Minibinder design against thiamine-phosphate synthase

The target was a bacterial thiamine-phosphate synthase, an enzyme of vitamin B1 synthesis. Its site spanned helices and neighboring loops, mixing nonpolar side chains with charged ones. All structures and binding effects here were computed, and none was tested experimentally.

Target sequence: MTGRAGTVGAGWRDPARLQQALKLYVVTDERPDGEALLPIVERAIAGGATAVQLRRKQELGRRFVELGRALRELTRRAGVLFFINDRVDVAAIVDADGVHVGQDDISCRDARRLLGPEKVIGVSAETVEEAVAAELDGADYLGVGAVYPTQSKPDAGFTGLDGLTEIVRSVRIPVVAIGGIGLANAGEPMRCGASGIAVVSAVMSAPDPEAAARALRSRVDAERS

Starting binder, 63 residues: SDDDDEEIERLIDRAVRLLDRYERAQESGDEDERDRARRAYILILERLARRRAERERRRRRRR

Co-folded model of the target and the binder:
């Protein structure tokens, strides 16, 4: 499809455009040396990652900003969406494309005030109630998981593929599936109606991150996006 | 590539310095300094958001 973009005034917040940009969403793992992330992310992008999230729980502010700037430049050159996890202030400083936050983090309203009208805000949701609330609060997309729990008990609630399907049916914004996703199961969340999959170890810990990302991207694309 | 870009860069530099100031005050337990730094930091971040939005609107009008 090569039409002139139909989204007047819509940056990445347009749901149709965002849906395409969330197909293969790589979340960085927790490594002691943050600079070691850069070559891995570069390989993941070369393989077909469409979005990258920097996730650091133990980084000091200046160091986080430095790493964020390096990844911003890498992702900007490649035309790949760049998100910061939790740290809305860092996202603002490094001019990330957006932020991803959890249920106990800053509200969408407060994140919007710090990021402005053009940035993308993603929110984690595990239940229909959380998903609907996040959408009403102004989230642009949801991260939904864990899709593949290891528990044998049914008290997991809305985890798994059934919960993913229910959430997708309950909101109009794009949903990215996360949790236990790798090459063997990547197609299942897509068939439930997810706009994309988010992975950590399947790419970040792979012996060949570029090949891993390429294989995952091919599986996602095979589900007719 | 002009005065807008330079202004935004200056705001970013100030934001980083205020983040450093805030974190030092938090580590030292100086609550008054922490609160002052936090307020200044939030104001700079809000100004940065507005200036970026203004630059984007101008860029869209030129296209």
């Amino acid at each position: 499809m090569t039409g002139r973009a139909g989204t007047v005034g819509a940056g990445w917040r347009d749901p149709a455009r965002l849906q395409q940009a969330l197909k293969l969403y790589v979340v960085t793992d927790e490594r002691p040396d943050g600079e070691a992330l850069l070559p891995i992310v570069e390989r993941a992008i070369a393989g077909g990652a469409t979005a990258v999230q920097l996730r650091r729980k133990q980084e000091l502010g200046r160091r986080f900003v430095e790493l964020g700037r390096a990844l911003r430049e890498l992702t900007r050159r490649a035309g790949v969406l760049f998100f910061i996890n939790d740290r809305v202030d860092v996202a603002a400083i490094v001019d990330a494309d957006g932020v991803h936050v959890g249920q106990d983090d800053i509200s969408c309203r407060d994140a919007r005030r710090l990021l402005g009208p053009e940035k993308v805000i993603g929110v984690s949701a595990e239940t229909v109630e959380e998903a609907v609330a996040a959408e009403l609060d102004g989230a642009d997309y949801l991260g939904v998981g864990a899709v593949y729990p290891t528990q044998s008990k049914p008290d997991a609630g809305f985890t798994g593929l059934d919960g993913l399907t229910e959430i997708v049916r309950s909101v109009r914004i794009p949903v990215v599936a996360i949790g236990g996703i790798g090459l063997a199961n990547a197609g299942e969340p897509m068939r439930c109606g997810a706009s994309g999959i988010a992975v950590v170890s399947a790419v970040m810990s792979a012996p060949d991150p570029e090949a891993a990302a390429r294989a995952l991207r091919s599986r996602v694309d095979a589900e007719r996006s | 590539s002009d005065d807008d870009d330079e202004e935004i860069e200056r705001l970013i530099d100030r934001a980083v310095r205020l983040l450093d100031r805030y974190e030092r005050a938090q580590e030292s337990g100086d609550e008054d300094e922490r609160d002052r730094a936090r307020r200044a930091y939030i104001l700079i971040l809000e100004r940065l958001a507005r200036r970026r939005a203004e630059r984007e609107r101008r860029r869209r009008r030129r296209r």

The binder's first helix lay along target G61, R62 and I93, while its second ran from target D89 past A92 and D95 to R113–E118. Every swap below was made in the binder, starting from the best design so far.

1. The predicted effect of A15N+E23R+A49S+R52Q on binding was a large reduction, with no reliable pose. Polar groups replaced the alanines against target I93 and L115, and glutamine could not keep binder R52's salt bridge to target D95. The starting design stayed.

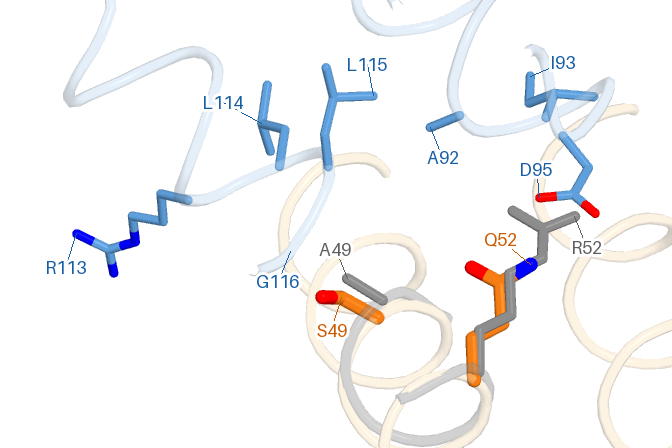
R52Q and A49S overlaid on the earlier pose near target A92, D95 and L115, with old side chains gray, new ones orange and target residues blue. The close-ups each come from a single predicted structure, whose polar contacts are dashed; the discussion ignores those that don't recur across predictions.

2. With L19Y+E23K+E46D+R52Y, the modeled complex weakened sharply and had no dependable arrangement. Binder E23 had hydrogen-bonded to the backbone of target G61, and binder R52 to that of target A92. Both changed again, so neither could be singled out.

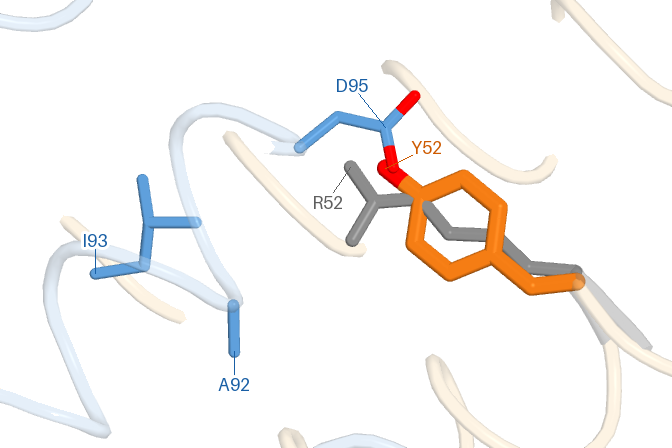
R52Y overlaid on the earlier pose near target A92, I93 and D95.

3. I12A strengthened predicted binding and was carried forward. Isoleucine and alanine alike only grazed target R69 and I93, but binder D13 gained a salt bridge to target R69. Removing bulk may have let the charges approach.

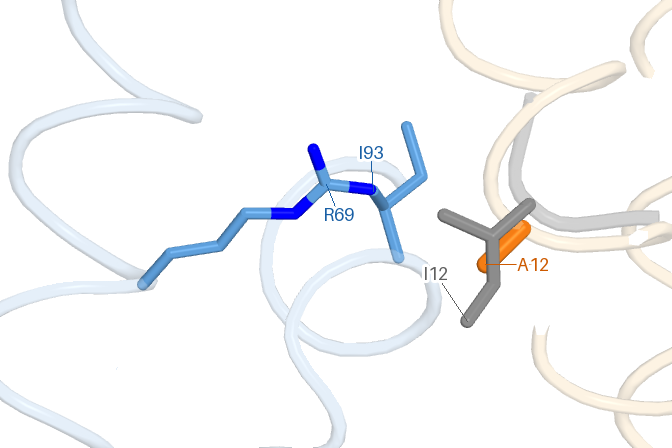
I12A beside target R69 and I93.

4. E9A+V16L+D20E+E27R was evaluated, and the prediction was favorable, so all four swaps were kept. Leucine rested against target R62 and V65, which valine had hardly reached. Glutamate retained the salt bridge to target R62 and added packing. Longer reach plausibly helped, since binder positions 9 and 27 made no lasting contact.

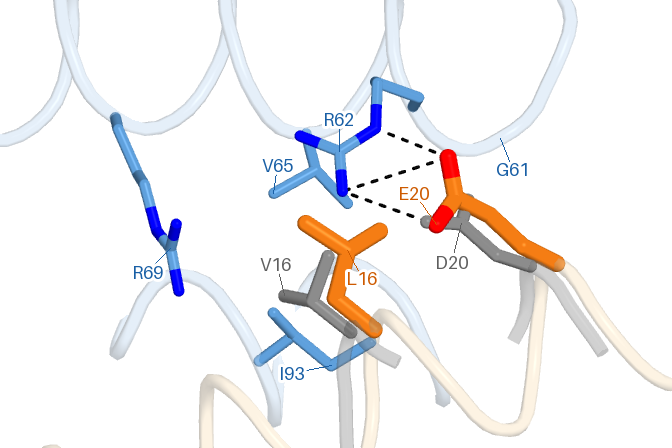
V16L and D20E beside target R62 and V65.

5. The computed effect of A12W+L16W+E56W+R63Q was a steep loss of binding, without a credible pose. Two tryptophans facing the target's V65, R69 and I93 patch may have crowded a surface that had accommodated alanine and leucine.

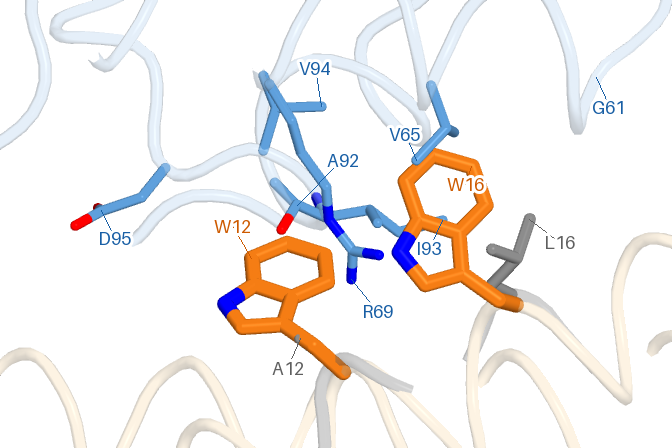
L16W and A12W overlaid on the earlier pose near target V65, R69 and I93.

6. Owing to A15E+Y41F+R52H+E56K, the predicted complex weakened greatly and could not be placed with confidence. The swaps put a charge where alanine had met target I93, removed the hydroxyl bonded to target D89, and took the arginine from target D95. Any could have mattered.

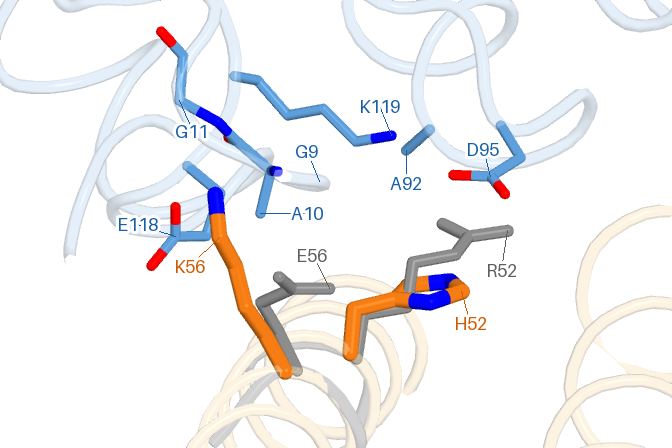
R52H and E56K overlaid on the earlier pose near target D95, E118 and K119.

7. D35E+E46L+E56D+R63Q strengthened modeled binding and became the best design so far. Binder position 46 traded its salt bridge with target R113 for nonpolar contact with target L114, and binder A12 settled against target I93. This packing may have outweighed binder D56's proximity to the like-charged target E118 and binder A49's lost contact with target L115.

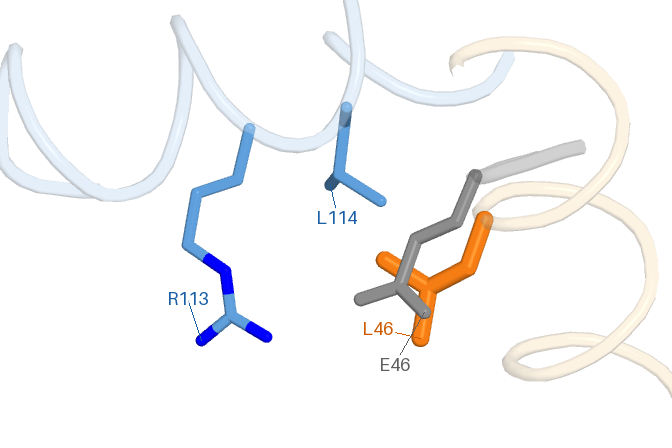
E46L beside target R113 and L114.

8. For L19F+R52K+D56N+R60K, the prediction was strongly unfavorable, and no trustworthy pose emerged. The arginines had paired with target D95 and E118. Lysine kept the charge but offered less reach and fewer hydrogen-bond donors, one possible cause alongside the bulkier phenylalanine facing target G61.

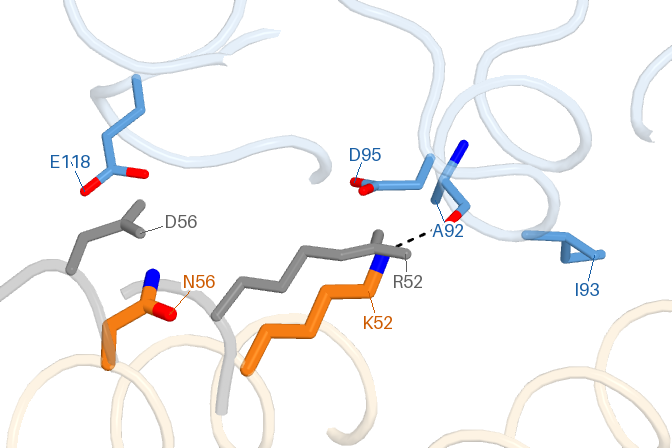
R52K and D56N near target A92, D95 and E118.

9. The predicted effect of A12S+Y41L+A53D+D56Y was a reduction in binding. Serine added a hydrogen bond to target R69, but leucine lost tyrosine's bond to target D89, and binder R60 parted from target E118. A new salt bridge from binder R55 to target D95 apparently did not compensate.

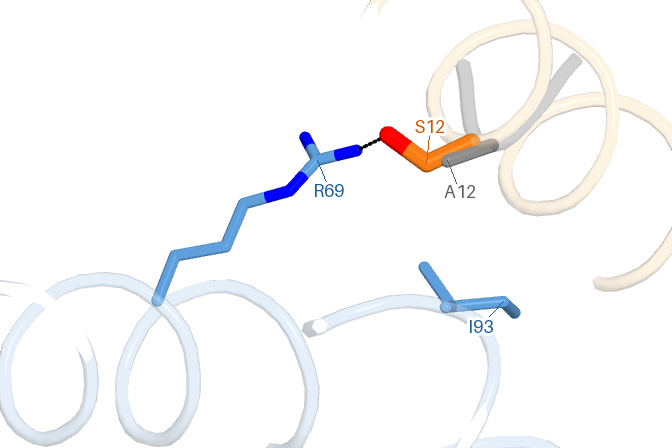
A12S beside target R69 and I93.

10. With E20L+L48V+R52P+R60K, the computed complex became far weaker and its pose uncertain. Leucine and proline could not form the former salt bridges to target R62 and D95. Proline probably also distorted the helix, while valine offered less reach toward target A92.

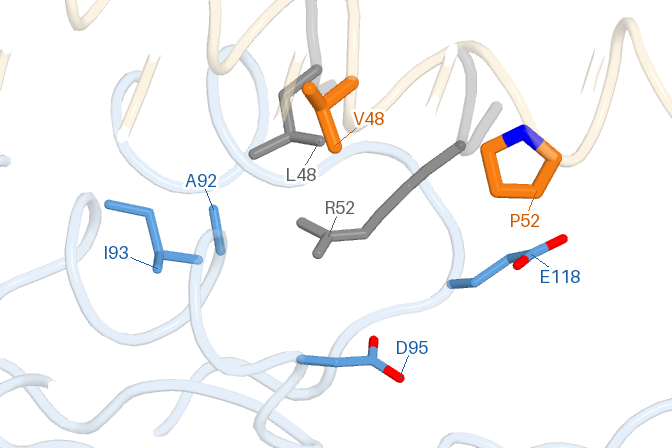
R52P and L48V near target A92 and D95.

11. A53Q alone greatly weakened predicted binding and was dropped. Glutamine lay against target P117 just as alanine had, so the contacts did not explain the loss. A small side chain may simply fit this loop better.

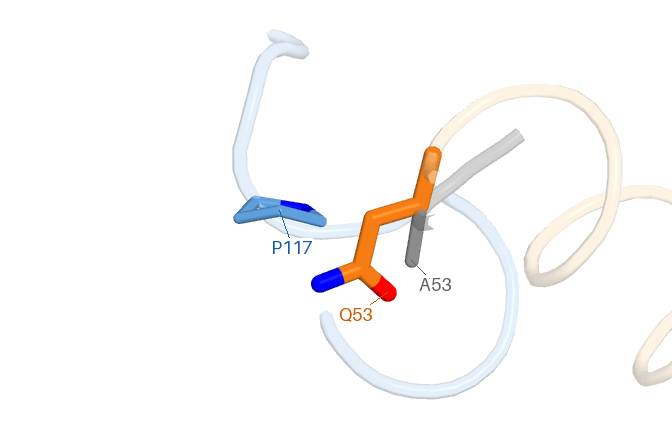
A53Q beside target P117.

12. Y41K was assessed, and the prediction was strongly favorable, so it was carried forward. Tyrosine had hydrogen-bonded to target D89 and touched target I93. Lysine formed a salt bridge with that aspartate, while binder L16 reached target I93 and binder A49 regained target L115. A flexible cation probably suited the acid better than a neutral ring.

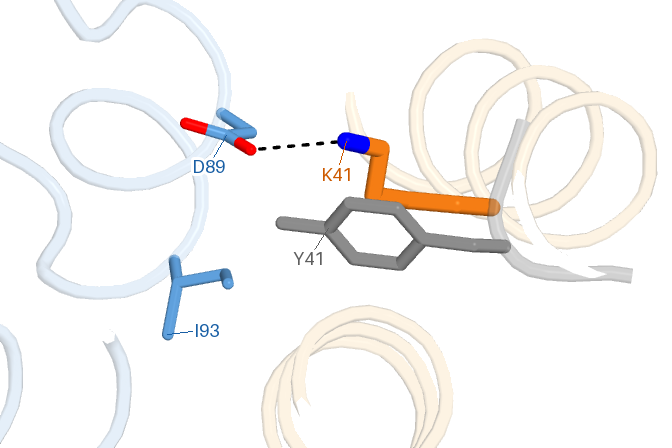
Y41K beside target D89 and I93.

13. The modeled effect of L16F+S28G+A49L+A53Q was a decline in binding. Phenylalanine kept leucine's partners, and binder L49 additionally reached target G116. However, glutamine scarcely met target P117, and binder A12, L45 and L46 lost contact with target I93, L114 and R113, respectively. The added bulk may have shifted both helices.

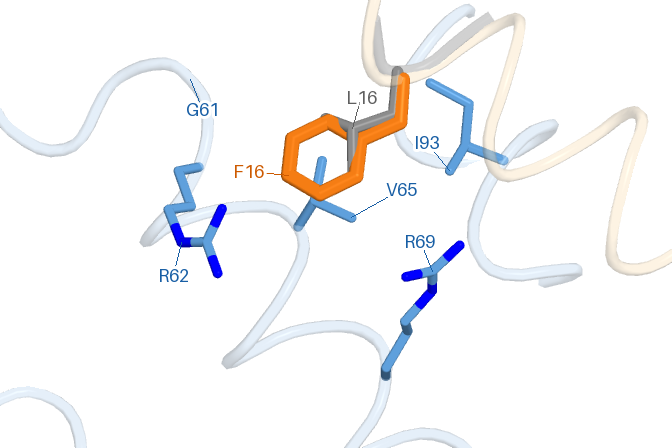
L16F beside target R62, V65 and I93.

14. Owing to A15P+R27K+L46I+A49V, the predicted complex weakened markedly. Isoleucine held target L114 but not R113, and valine still touched target L115. Binder A12 and L16 left target I93, and binder D13 left target R69, consistent with proline disturbing the first helix.

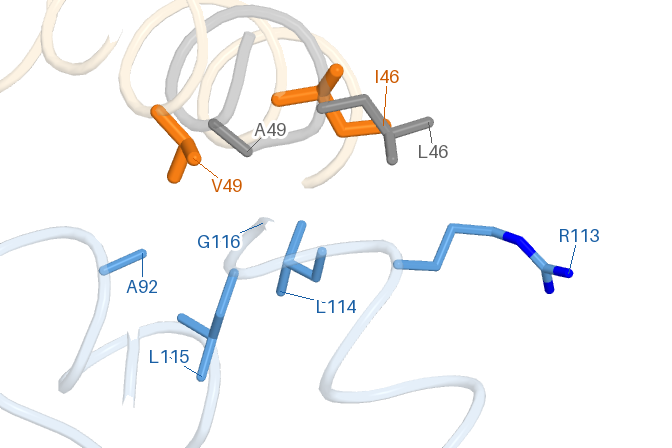
A49V and L46I beside target R113, L114 and L115.

15. L16D+A49M+R52K+R60Y severely weakened computed binding, leaving no convincing pose. Aspartate brought a charge to leucine's place against target V65 and I93, and the arginines paired with target D95 and E118 were both replaced. The separate costs remained unknown.

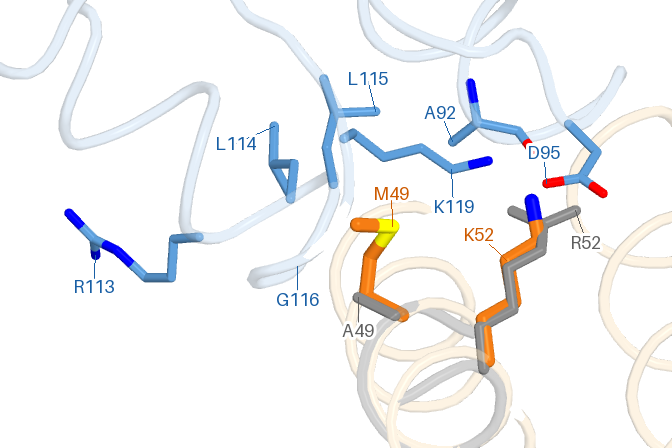
R52K and A49M overlaid on the earlier pose near target A92, D95 and L115.

16. For S28A+E31P+K41Q+A49L, the predicted result was very unfavorable. Glutamine reduced the salt bridge with target D89 to a hydrogen bond, although binder R38 picked up the pairing. Binder L49 met target A92 and L114 instead of L115, and binder A12 and L16 lost target I93, suggesting a shifted fit.

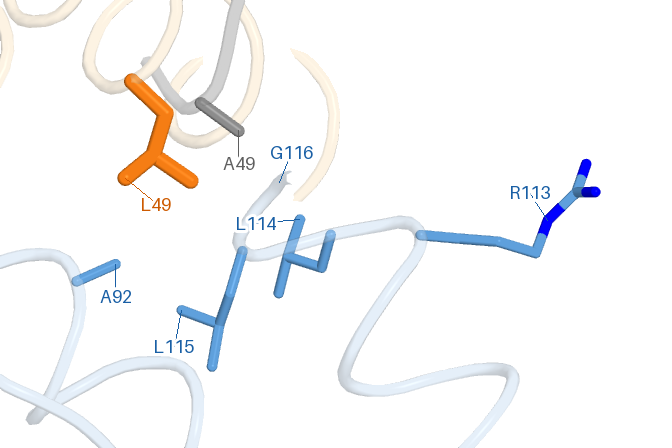
A49L beside target A92, L114 and L115.

17. The predicted effect of D13S+I42T+L45A+L46F was a large drop in binding. Serine gave up the salt bridge to target R69, and phenylalanine kept target L114 but lost R113. Alanine retained leucine's partners, target D89 and L114, though presumably with less surface. Binder A12 and L16 again left target I93.

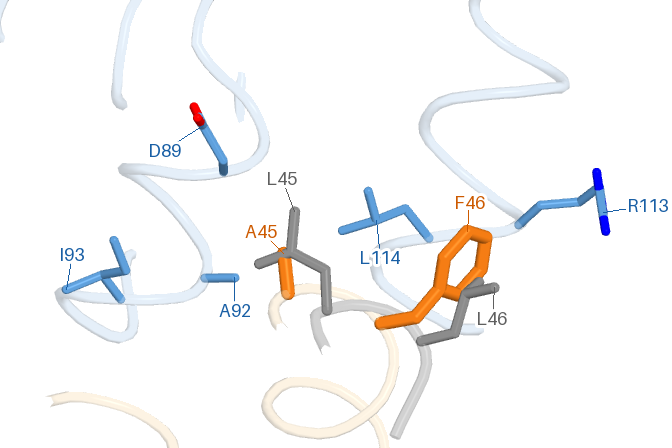
L45A and L46F beside target D89, R113 and L114.

18. With E6R+L19Y+I44V+A49Q, the modeled complex weakened substantially. Tyrosine spread across target V65, D89, V90 and I93 and bonded to the G61 backbone, while glutamine bonded to the target R113 backbone. Yet binder A12, D13 and E23 lost their respective links to target I93, R69 and G61. The larger residues may have gained contacts by displacing their neighbors.

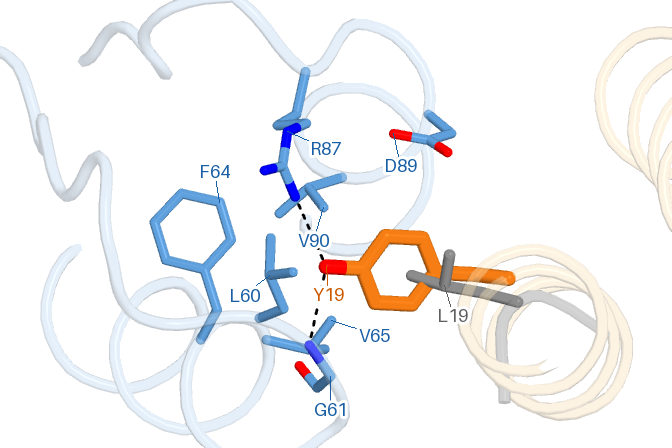
L19Y beside target G61, V65, D89 and V90.

The best design overall was variant 12, carrying E9A+I12A+V16L+D20E+E27R+D35E+Y41K+E46L+E56D+R63Q. It had a confidently modeled interface and far better predicted binding than the start.

Final binder: SDDDDEEIARLADRALRLLERYERAQRSGDEDERERARRAKILILLRLARRRAERDRRRRRRQ

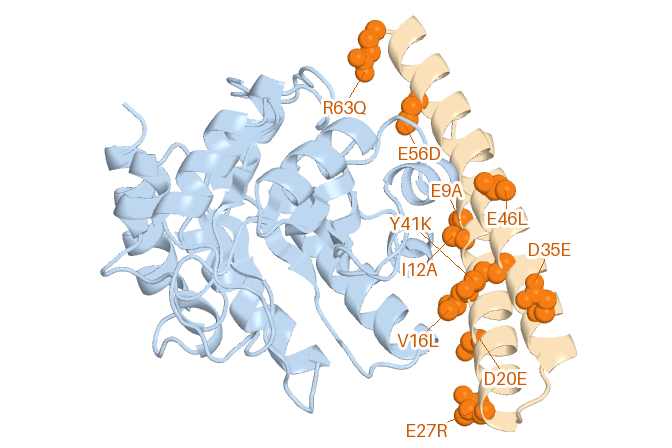
The final complex, with the target pale blue, the binder pale orange and side chains that differ from the start as orange spheres.

The predictions favored compact nonpolar packing bordered by complementary charges. On the binder's first helix, that meant alanines at 12 and 15 against target I93, leucine at 16 across target R62, V65 and I93, and leucine at 19 against target G61. Acidic binder residues D13 and E20 paired with target R69 and R62, and binder E23 bonded to the target G61 backbone.

On the second helix, the predictions favored lysine at 41 for target D89, leucines at 45, 46 and 48 against target L114 and A92, and alanines at 49 and 53 against target L115 and P117. Binder R52 and R60 served target D95 and E118. Every variant replacing R52 lost a reliable pose, though always with other swaps present. Only I12A, Y41K and the unfavorable A53Q were tried alone, so the remaining preferences were less certain.

The predictions argued against enlarging the interface alanines, putting aromatic rings at binder positions 16 or 19, introducing helical prolines, or removing the charges facing target R62, R69, D89 and D95.